The target is the addiction module antitoxin from Pseudomonadota.

Target sequence: MTRVSKEFIHEGRYCAEVQVELIEDDTAWSPYLSPAEVRKLECAREALRRGDLTEAAKYGRVFELMPVAAE

Starting antibody Fv, numbered sequentially along each chain: VH: EVQLVQSGAEVKKPGESLKISCKGSGYLFSIYYTAWVRQMPGKGLEWMGMIRPKLSVTRYSPSFQGQVTISADKSITTAYLQWSSLKASDTAMYYCARFGGYPSPALQYWGQGTLVTVSS VL: DIVMTQTPLSSPVTLGQPASISCRSSQSVVNSDGDNYLSWLQQRPGQPPRLLIYKASNRASGVPDRFSGSGAGTDFTLKISRVEAEDVGVYYCMQSLELPVTFGGGTKVEIK

All structures and effects on binding described here are computed rather than measured, and reflect how a predictive model judges each interface.

## Trial 1: Heavy-chain Y27D+Y102L

Heavy-chain Y27D+Y102L replaces two tyrosines. Y27, in CDR-H1, grazes target E42 and R45, while Y102, in CDR-H3, lies against target W29 and Y32. The pair is expected to reduce affinity sharply, so the starting design remains the running best. The variant cannot be placed reliably on the target. Loss of aromatic packing is a plausible cause, but the effects of the two edits cannot be separated.

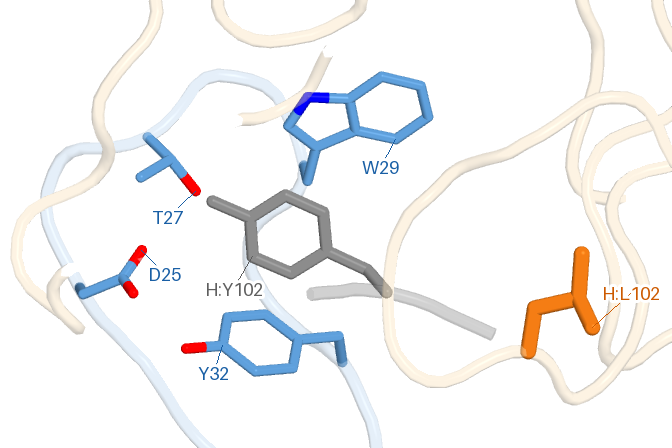
Heavy-chain Y102L, overlaid on the earlier design's pose, with the old side chain in gray, the new one in orange and target D25, T27, W29 and Y32 in blue. The close-ups each come from a single predicted structure, whose polar contacts are dashed; the description keeps to bonds found in a majority of the models.

## Trial 2: Heavy-chain G101L

Heavy-chain G101L adds a side chain in CDR-H3, where glycine makes no consistent contact with the target. The edit is expected to enhance affinity and joins the running best. The leucine rests on V38 in a target helix, and heavy-chain S30 and K54 gain hydrogen bonds to target E7 and the backbone of target K6, respectively. Leucine probably covers a hydrophobic patch that glycine cannot reach.

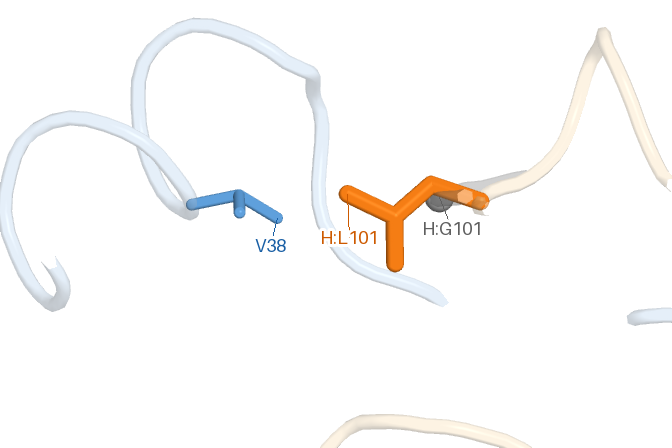
Heavy-chain G101L beside target V38.

## Trial 3: Heavy-chain R59F

In CDR-H2, heavy-chain R59F removes an arginine that hydrogen-bonds to the backbone of target S30. A large reduction in affinity is expected, and the arginine stays. No dependable model of the complex emerges. The phenylalanine side chain cannot donate a hydrogen bond, so it may be a poor partner for the exposed backbone of this target loop.

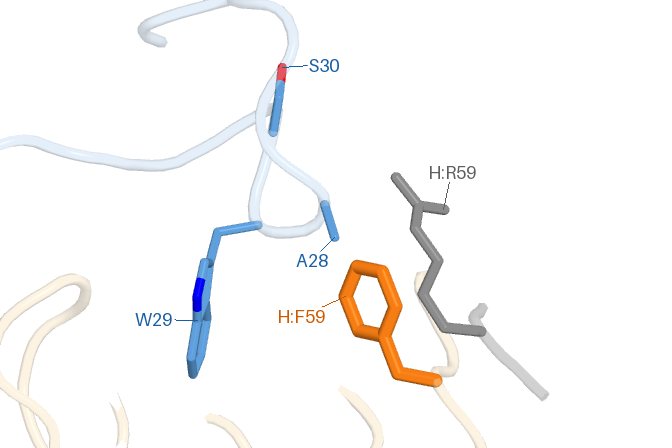
Heavy-chain R59F with target A28, W29 and S30.

## Trial 4: Light-chain S96Y

Light-chain S96Y enlarges a CDR-L3 residue that only brushes target W29 in the running best. This is expected to reduce affinity and is not kept. Tyrosine makes equally slight contact with W29, while heavy-chain S30, I31 and K54 lose contacts with target E7, L33 and S5, respectively. The extra bulk may shift the antibody without adding useful packing.

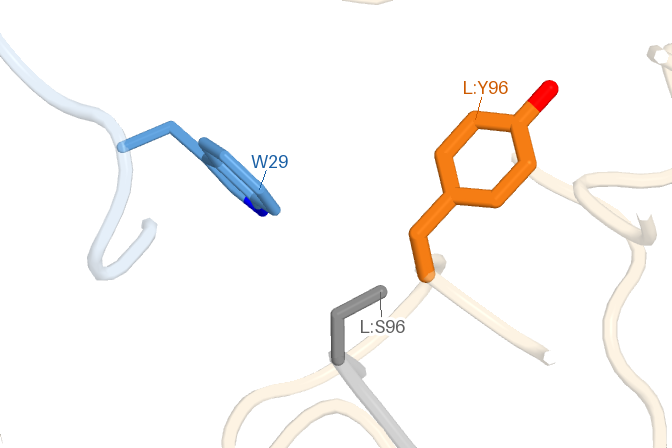
Light-chain S96Y near target W29.

## Trial 5: Heavy-chain Y27D+L28E

Heavy-chain Y27D+L28E puts two acidic residues into CDR-H1. Y27 lightly touches target R45, and L28 nestles among target I9, L41, E42 and R45. Affinity is expected to fall steeply, and both edits are dropped. The binding orientation is too uncertain to assign new contacts. Negative charge may sit badly in a partly hydrophobic site beside target E42, although neither edit is tested alone.

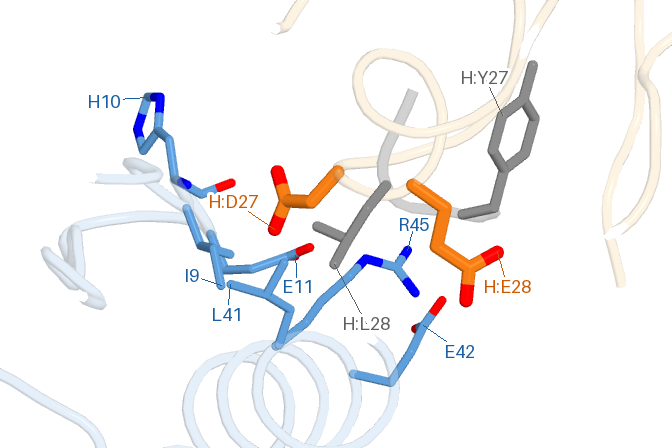
Heavy-chain Y27D+L28E, overlaid on the earlier design's pose, with target I9, L41, E42 and R45 among the residues shown.

## Trial 6: Heavy-chain L28T+R59Y

Heavy-chain L28T+R59Y changes both the leucine lying against target I9, L41, E42 and R45 and the arginine bonded to the backbone of target S30. Together they are expected to reduce affinity greatly, leaving the running best unchanged. Again the complex has no reliable arrangement. Threonine offers less hydrophobic surface than leucine, and tyrosine lacks arginine's charge and flexibility, so either edit could be responsible.

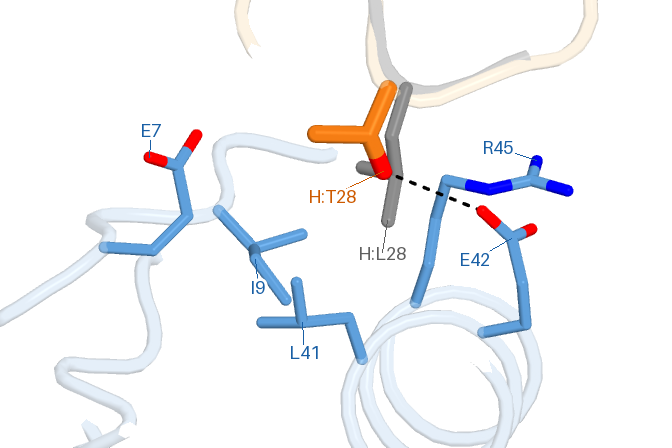
Heavy-chain L28T with target E7, I9, L41, E42 and R45.

## Trial 7: Heavy-chain P105Y

Heavy-chain P105Y replaces a CDR-H3 proline that presses against target W29. Affinity is expected to stay about the same, and the running best keeps its proline. Tyrosine also contacts W29, while heavy-chain Y102 leaves target T27 and W29 for P35. The loop seems to accommodate the larger ring by exchanging contacts, with no net benefit.

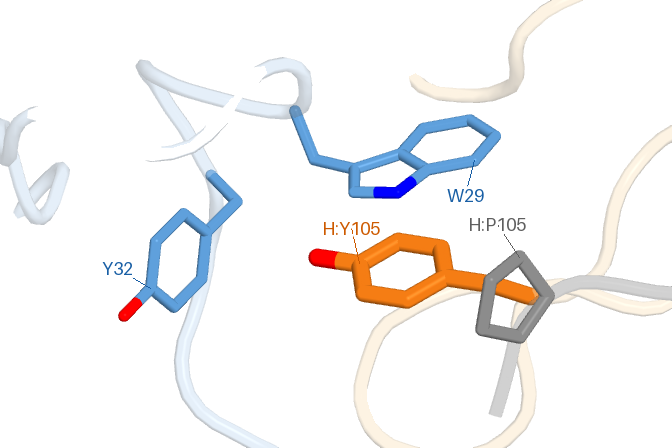
Heavy-chain P105Y beside target W29 and Y32.

## Trial 8: Heavy-chain P105M

Heavy-chain P105M puts a flexible side chain in place of the same proline next to target W29. This edit is expected to reduce affinity substantially and is discarded. Methionine finds no stable contact. Heavy-chain P103 now meets W29, and some packing appears elsewhere, but heavy-chain S30 and K54 lose hydrogen bonds to the target segment from S5 to E7. A ring at position 105 may support the tryptophan better than a mobile chain does.

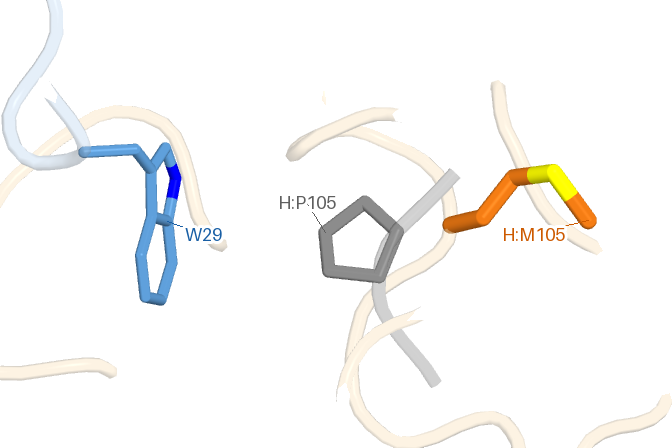
Heavy-chain P105M with target W29.

## Trial 9: Heavy-chain F99P

Heavy-chain F99P removes another CDR-H3 partner of target W29. The expected result is a large loss of affinity, so phenylalanine is retained. Proline makes no lasting contact. Despite some new packing on target E7 and W29, heavy-chain Y32 loses its hydrogen bond to target E42, and heavy-chain K54 loses its bonds to target S5 and E7. Proline both removes an aromatic surface and constrains the backbone, which may alter how the loop sits.

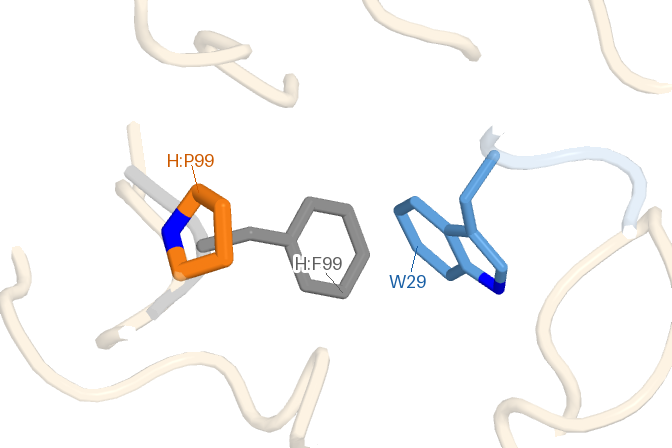
Heavy-chain F99P with target W29.

## Trial 10: Heavy-chain P105F

Heavy-chain P105F substitutes phenylalanine for the proline resting on target W29. It is expected to reduce affinity and is not carried forward. The ring reaches both W29 and Y32 of the target, but heavy-chain Y102 trades target T27 for P35, and hydrogen bonds to target S5 and E7 disappear. Those distant losses, absent with tyrosine, may outweigh the local gain. The contacts do not explain why one hydroxyl group makes this difference.

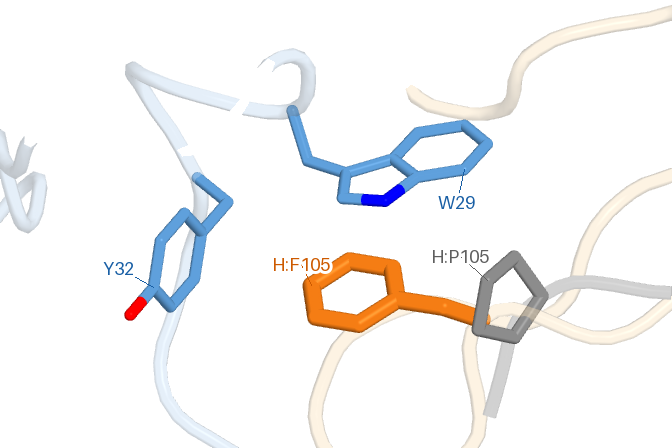
Heavy-chain P105F beside target W29 and Y32.

## Trial 11: Heavy-chain Y27D+R52V

Heavy-chain Y27D+R52V alters the tyrosine that skims target R45 and a CDR-H2 arginine that lies on target P31 and hydrogen-bonds to its backbone. The combination is expected to reduce affinity severely, and the running best stands. No trustworthy binding geometry is found. Valine cannot replace arginine's hydrogen bond, but Y27D has now appeared in three heavily disfavored pairs and is also a suspect.

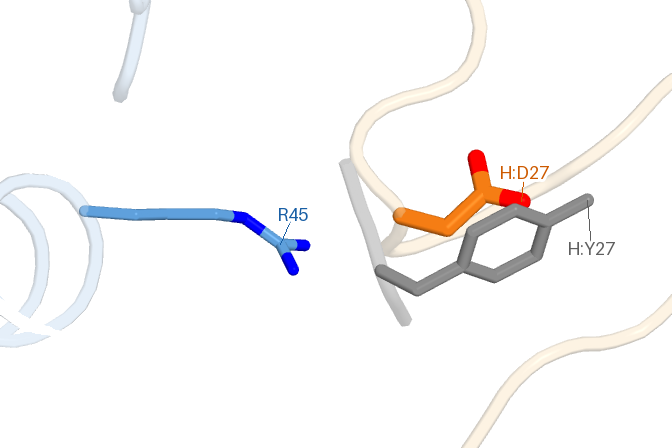
Heavy-chain Y27D with target R45.

## Trial 12: Heavy-chain L28I + light-chain N58T

Heavy-chain L28I reshapes the side chain set among target I9, L41, E42 and R45, while light-chain N58T changes a CDR-L2 residue with no regular target contact. The pair is expected to enhance affinity, and both edits enter the running best. Isoleucine keeps the same neighbors, and threonine stays out of contact. Branching nearer the backbone may improve the fit against the target helix, but the contacts do not reveal which edit helps or why.

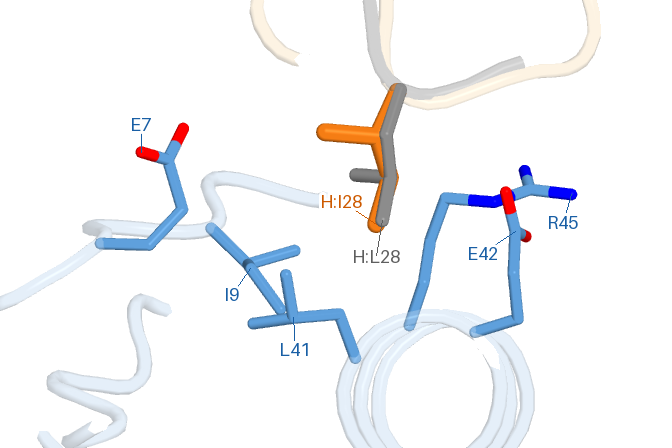
Heavy-chain L28I with target E7, I9, L41, E42 and R45.

## Trial 13: Heavy-chain K54L

Heavy-chain K54L replaces a CDR-H2 lysine that forms a salt bridge with target E7, hydrogen-bonds to target S5 and the K6 backbone, and leans on target L22. Enhanced affinity is expected, and this variant becomes the running best.

Leucine keeps only the L22 contact, while neighboring heavy-chain L55 settles onto target R3 and L22. Heavy-chain I31 loses contact with target V38, and heavy-chain Y32 and Y33 lose hydrogen bonds to target E42 and the W29 backbone. Exposed polar bonds compete with water, so a hydrophobic patch on the target strands may be worth more than the bonds given up.

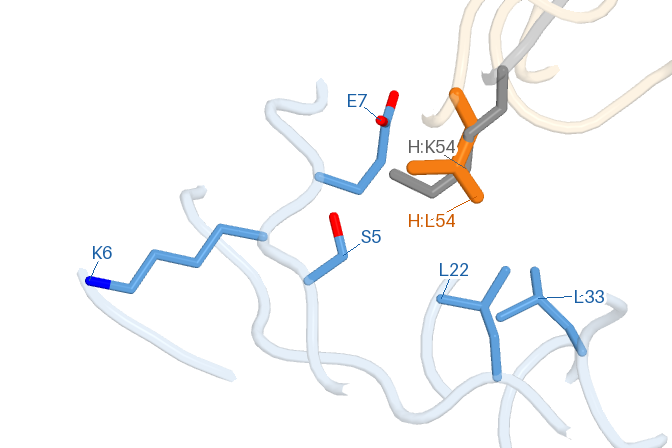
Heavy-chain K54L with target S5, K6, E7, L22 and L33.

## Trial 14: Heavy-chain F99P in a new background

Heavy-chain F99P is now applied to the updated running best, where phenylalanine still lies against target W29. It is again expected to reduce affinity, though less severely, and is set aside. This time proline contacts W29, as does light-chain V101, but the backbone of heavy-chain G26 loses its hydrogen bond to target R45. The surroundings seem to compensate only partly for the missing aromatic ring.

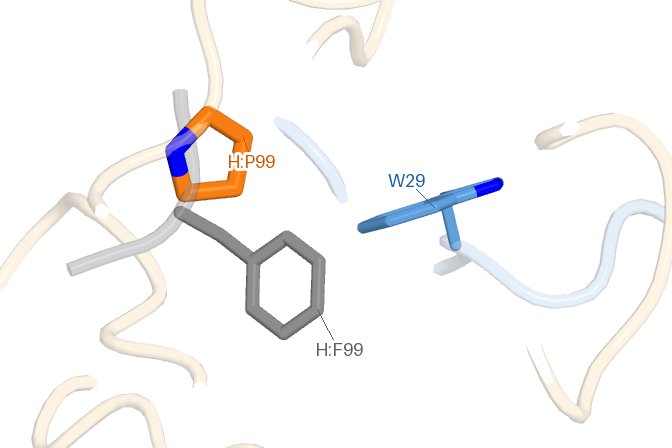
Heavy-chain F99P beside target W29.

## Trial 15: Heavy-chain R52F

Heavy-chain R52F replaces the arginine that hydrogen-bonds to the backbone of target P31. The edit is expected to leave affinity essentially unchanged and is not adopted. Phenylalanine lies against target L22 and P31, heavy-chain L55 also reaches P31, and heavy-chain Y33 bonds to the backbone of target S30 and P31. These additions probably just offset the loss of arginine's bond.

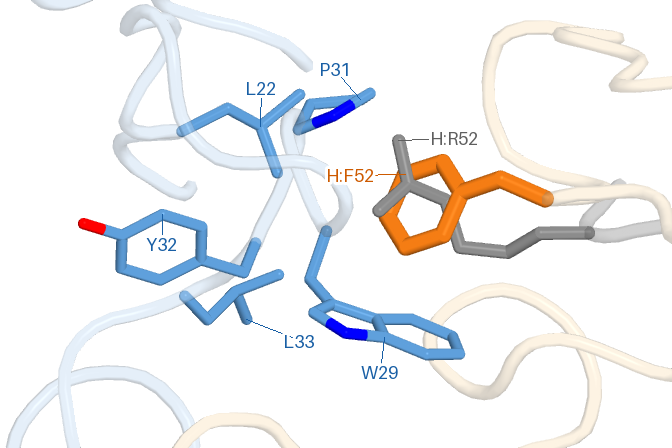
Heavy-chain R52F with target L22, W29, P31, Y32 and L33.

## Trial 16: Heavy-chain R52W + light-chain N31D

Heavy-chain R52W exchanges the same arginine at target P31 for a larger ring, and light-chain N31D adds charge at a CDR-L1 position with no persistent target contact. Reduced affinity is expected, so neither is kept. Tryptophan rests on P31, and aspartate remains unengaged. Heavy-chain R59 gains a bond to the backbone of target S30, but heavy-chain L54 and L55 lose contact with target L22 and R3, respectively. Tryptophan may crowd these leucines, though the added charge could also contribute.

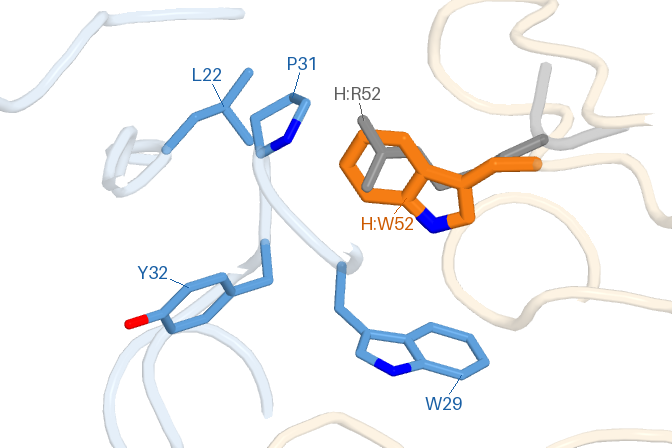
Heavy-chain R52W with target L22, W29, P31 and Y32.

## Trial 17: Heavy-chain Y27K

Heavy-chain Y27K introduces a positive charge where tyrosine just reaches target R45. The edit is expected to reduce affinity, and tyrosine stays. Lysine only grazes target E42 and R45, and heavy-chain K74 gains a salt bridge to target E7, so the contacts do not account for the result. Tyrosine may instead help hold CDR-H1 in shape.

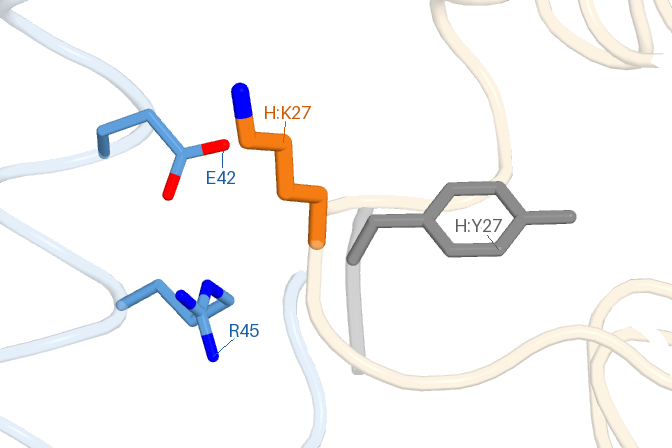
Heavy-chain Y27K near target E42 and R45.

## Trial 18: Heavy-chain I28N + light-chain L99F

Heavy-chain I28N puts a polar group where isoleucine meets target L41, E42 and R45, and light-chain L99F enlarges a CDR-L3 residue resting on target A28. The pair is expected to reduce affinity and is not retained. Phenylalanine keeps the A28 contact. Asparagine hydrogen-bonds to E42 and stays against R45, but leaves L41. Heavy-chain G26, L54 and L55 also lose contacts with target R45, L22 and R3, respectively. Reduced hydrophobic packing at heavy-chain position 28 is a plausible cause, although the edits are not separated.

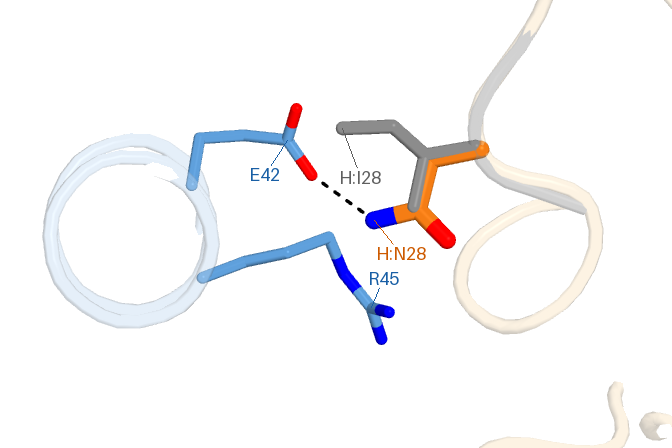
Heavy-chain I28N with target E42 and R45, the earlier antibody overlaid on the new pose.

## The final design

The best design overall comes from trial 13 and carries heavy-chain L28I+K54L+G101L and light-chain N58T. Together, these edits are expected to enhance affinity greatly over the starting design, and the interface is predicted with confidence.

Final sequence: VH: EVQLVQSGAEVKKPGESLKISCKGSGYIFSIYYTAWVRQMPGKGLEWMGMIRPLLSVTRYSPSFQGQVTISADKSITTAYLQWSSLKASDTAMYYCARFGLYPSPALQYWGQGTLVTVSS VL: DIVMTQTPLSSPVTLGQPASISCRSSQSVVNSDGDNYLSWLQQRPGQPPRLLIYKASTRASGVPDRFSGSGAGTDFTLKISRVEAEDVGVYYCMQSLELPVTFGGGTKVEIK

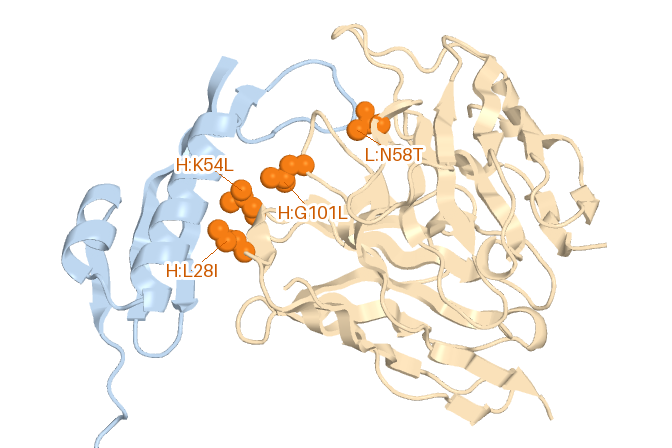
The whole final complex, with the target in pale blue, the antibody in pale orange and side chains that differ from the start as orange spheres.

## What the predictions favor

The modelled interface centers on the target loop around W29. Heavy-chain Y33, M50, F99, Y102 and P105 surround this tryptophan, the backbone of light-chain S96 hydrogen-bonds to it, and light-chain L99 covers the adjacent target A28. In the heavy chain, the predictions favor phenylalanine at 99 and proline at 105, where tyrosine is also tolerated. They favor keeping the arginines at 52 and 59, which can bond to the target loop's backbone, although phenylalanine does about as well at 52.

Around this center, the predictions favor aliphatic heavy-chain residues: leucine at 101 for target V38, leucines at 54 and 55 for target L22, and probably isoleucine at 28 for target L41, E42 and R45. Only G101L and K54L show a predicted benefit as single edits. Heavy-chain G26 and S30 add hydrogen bonds to target R45 and E7.

The predictions disfavor lysine at heavy-chain 27, phenylalanine at 59, proline at 99, and methionine or phenylalanine at 105, as well as tyrosine at light-chain 96. Paired edits also cast doubt on aspartate at heavy-chain 27, polar residues at 28, valine or tryptophan at 52, and leucine at 102. Overall, they favor adding moderately sized hydrophobic side chains over the target's helix and strands while preserving the packing around target W29.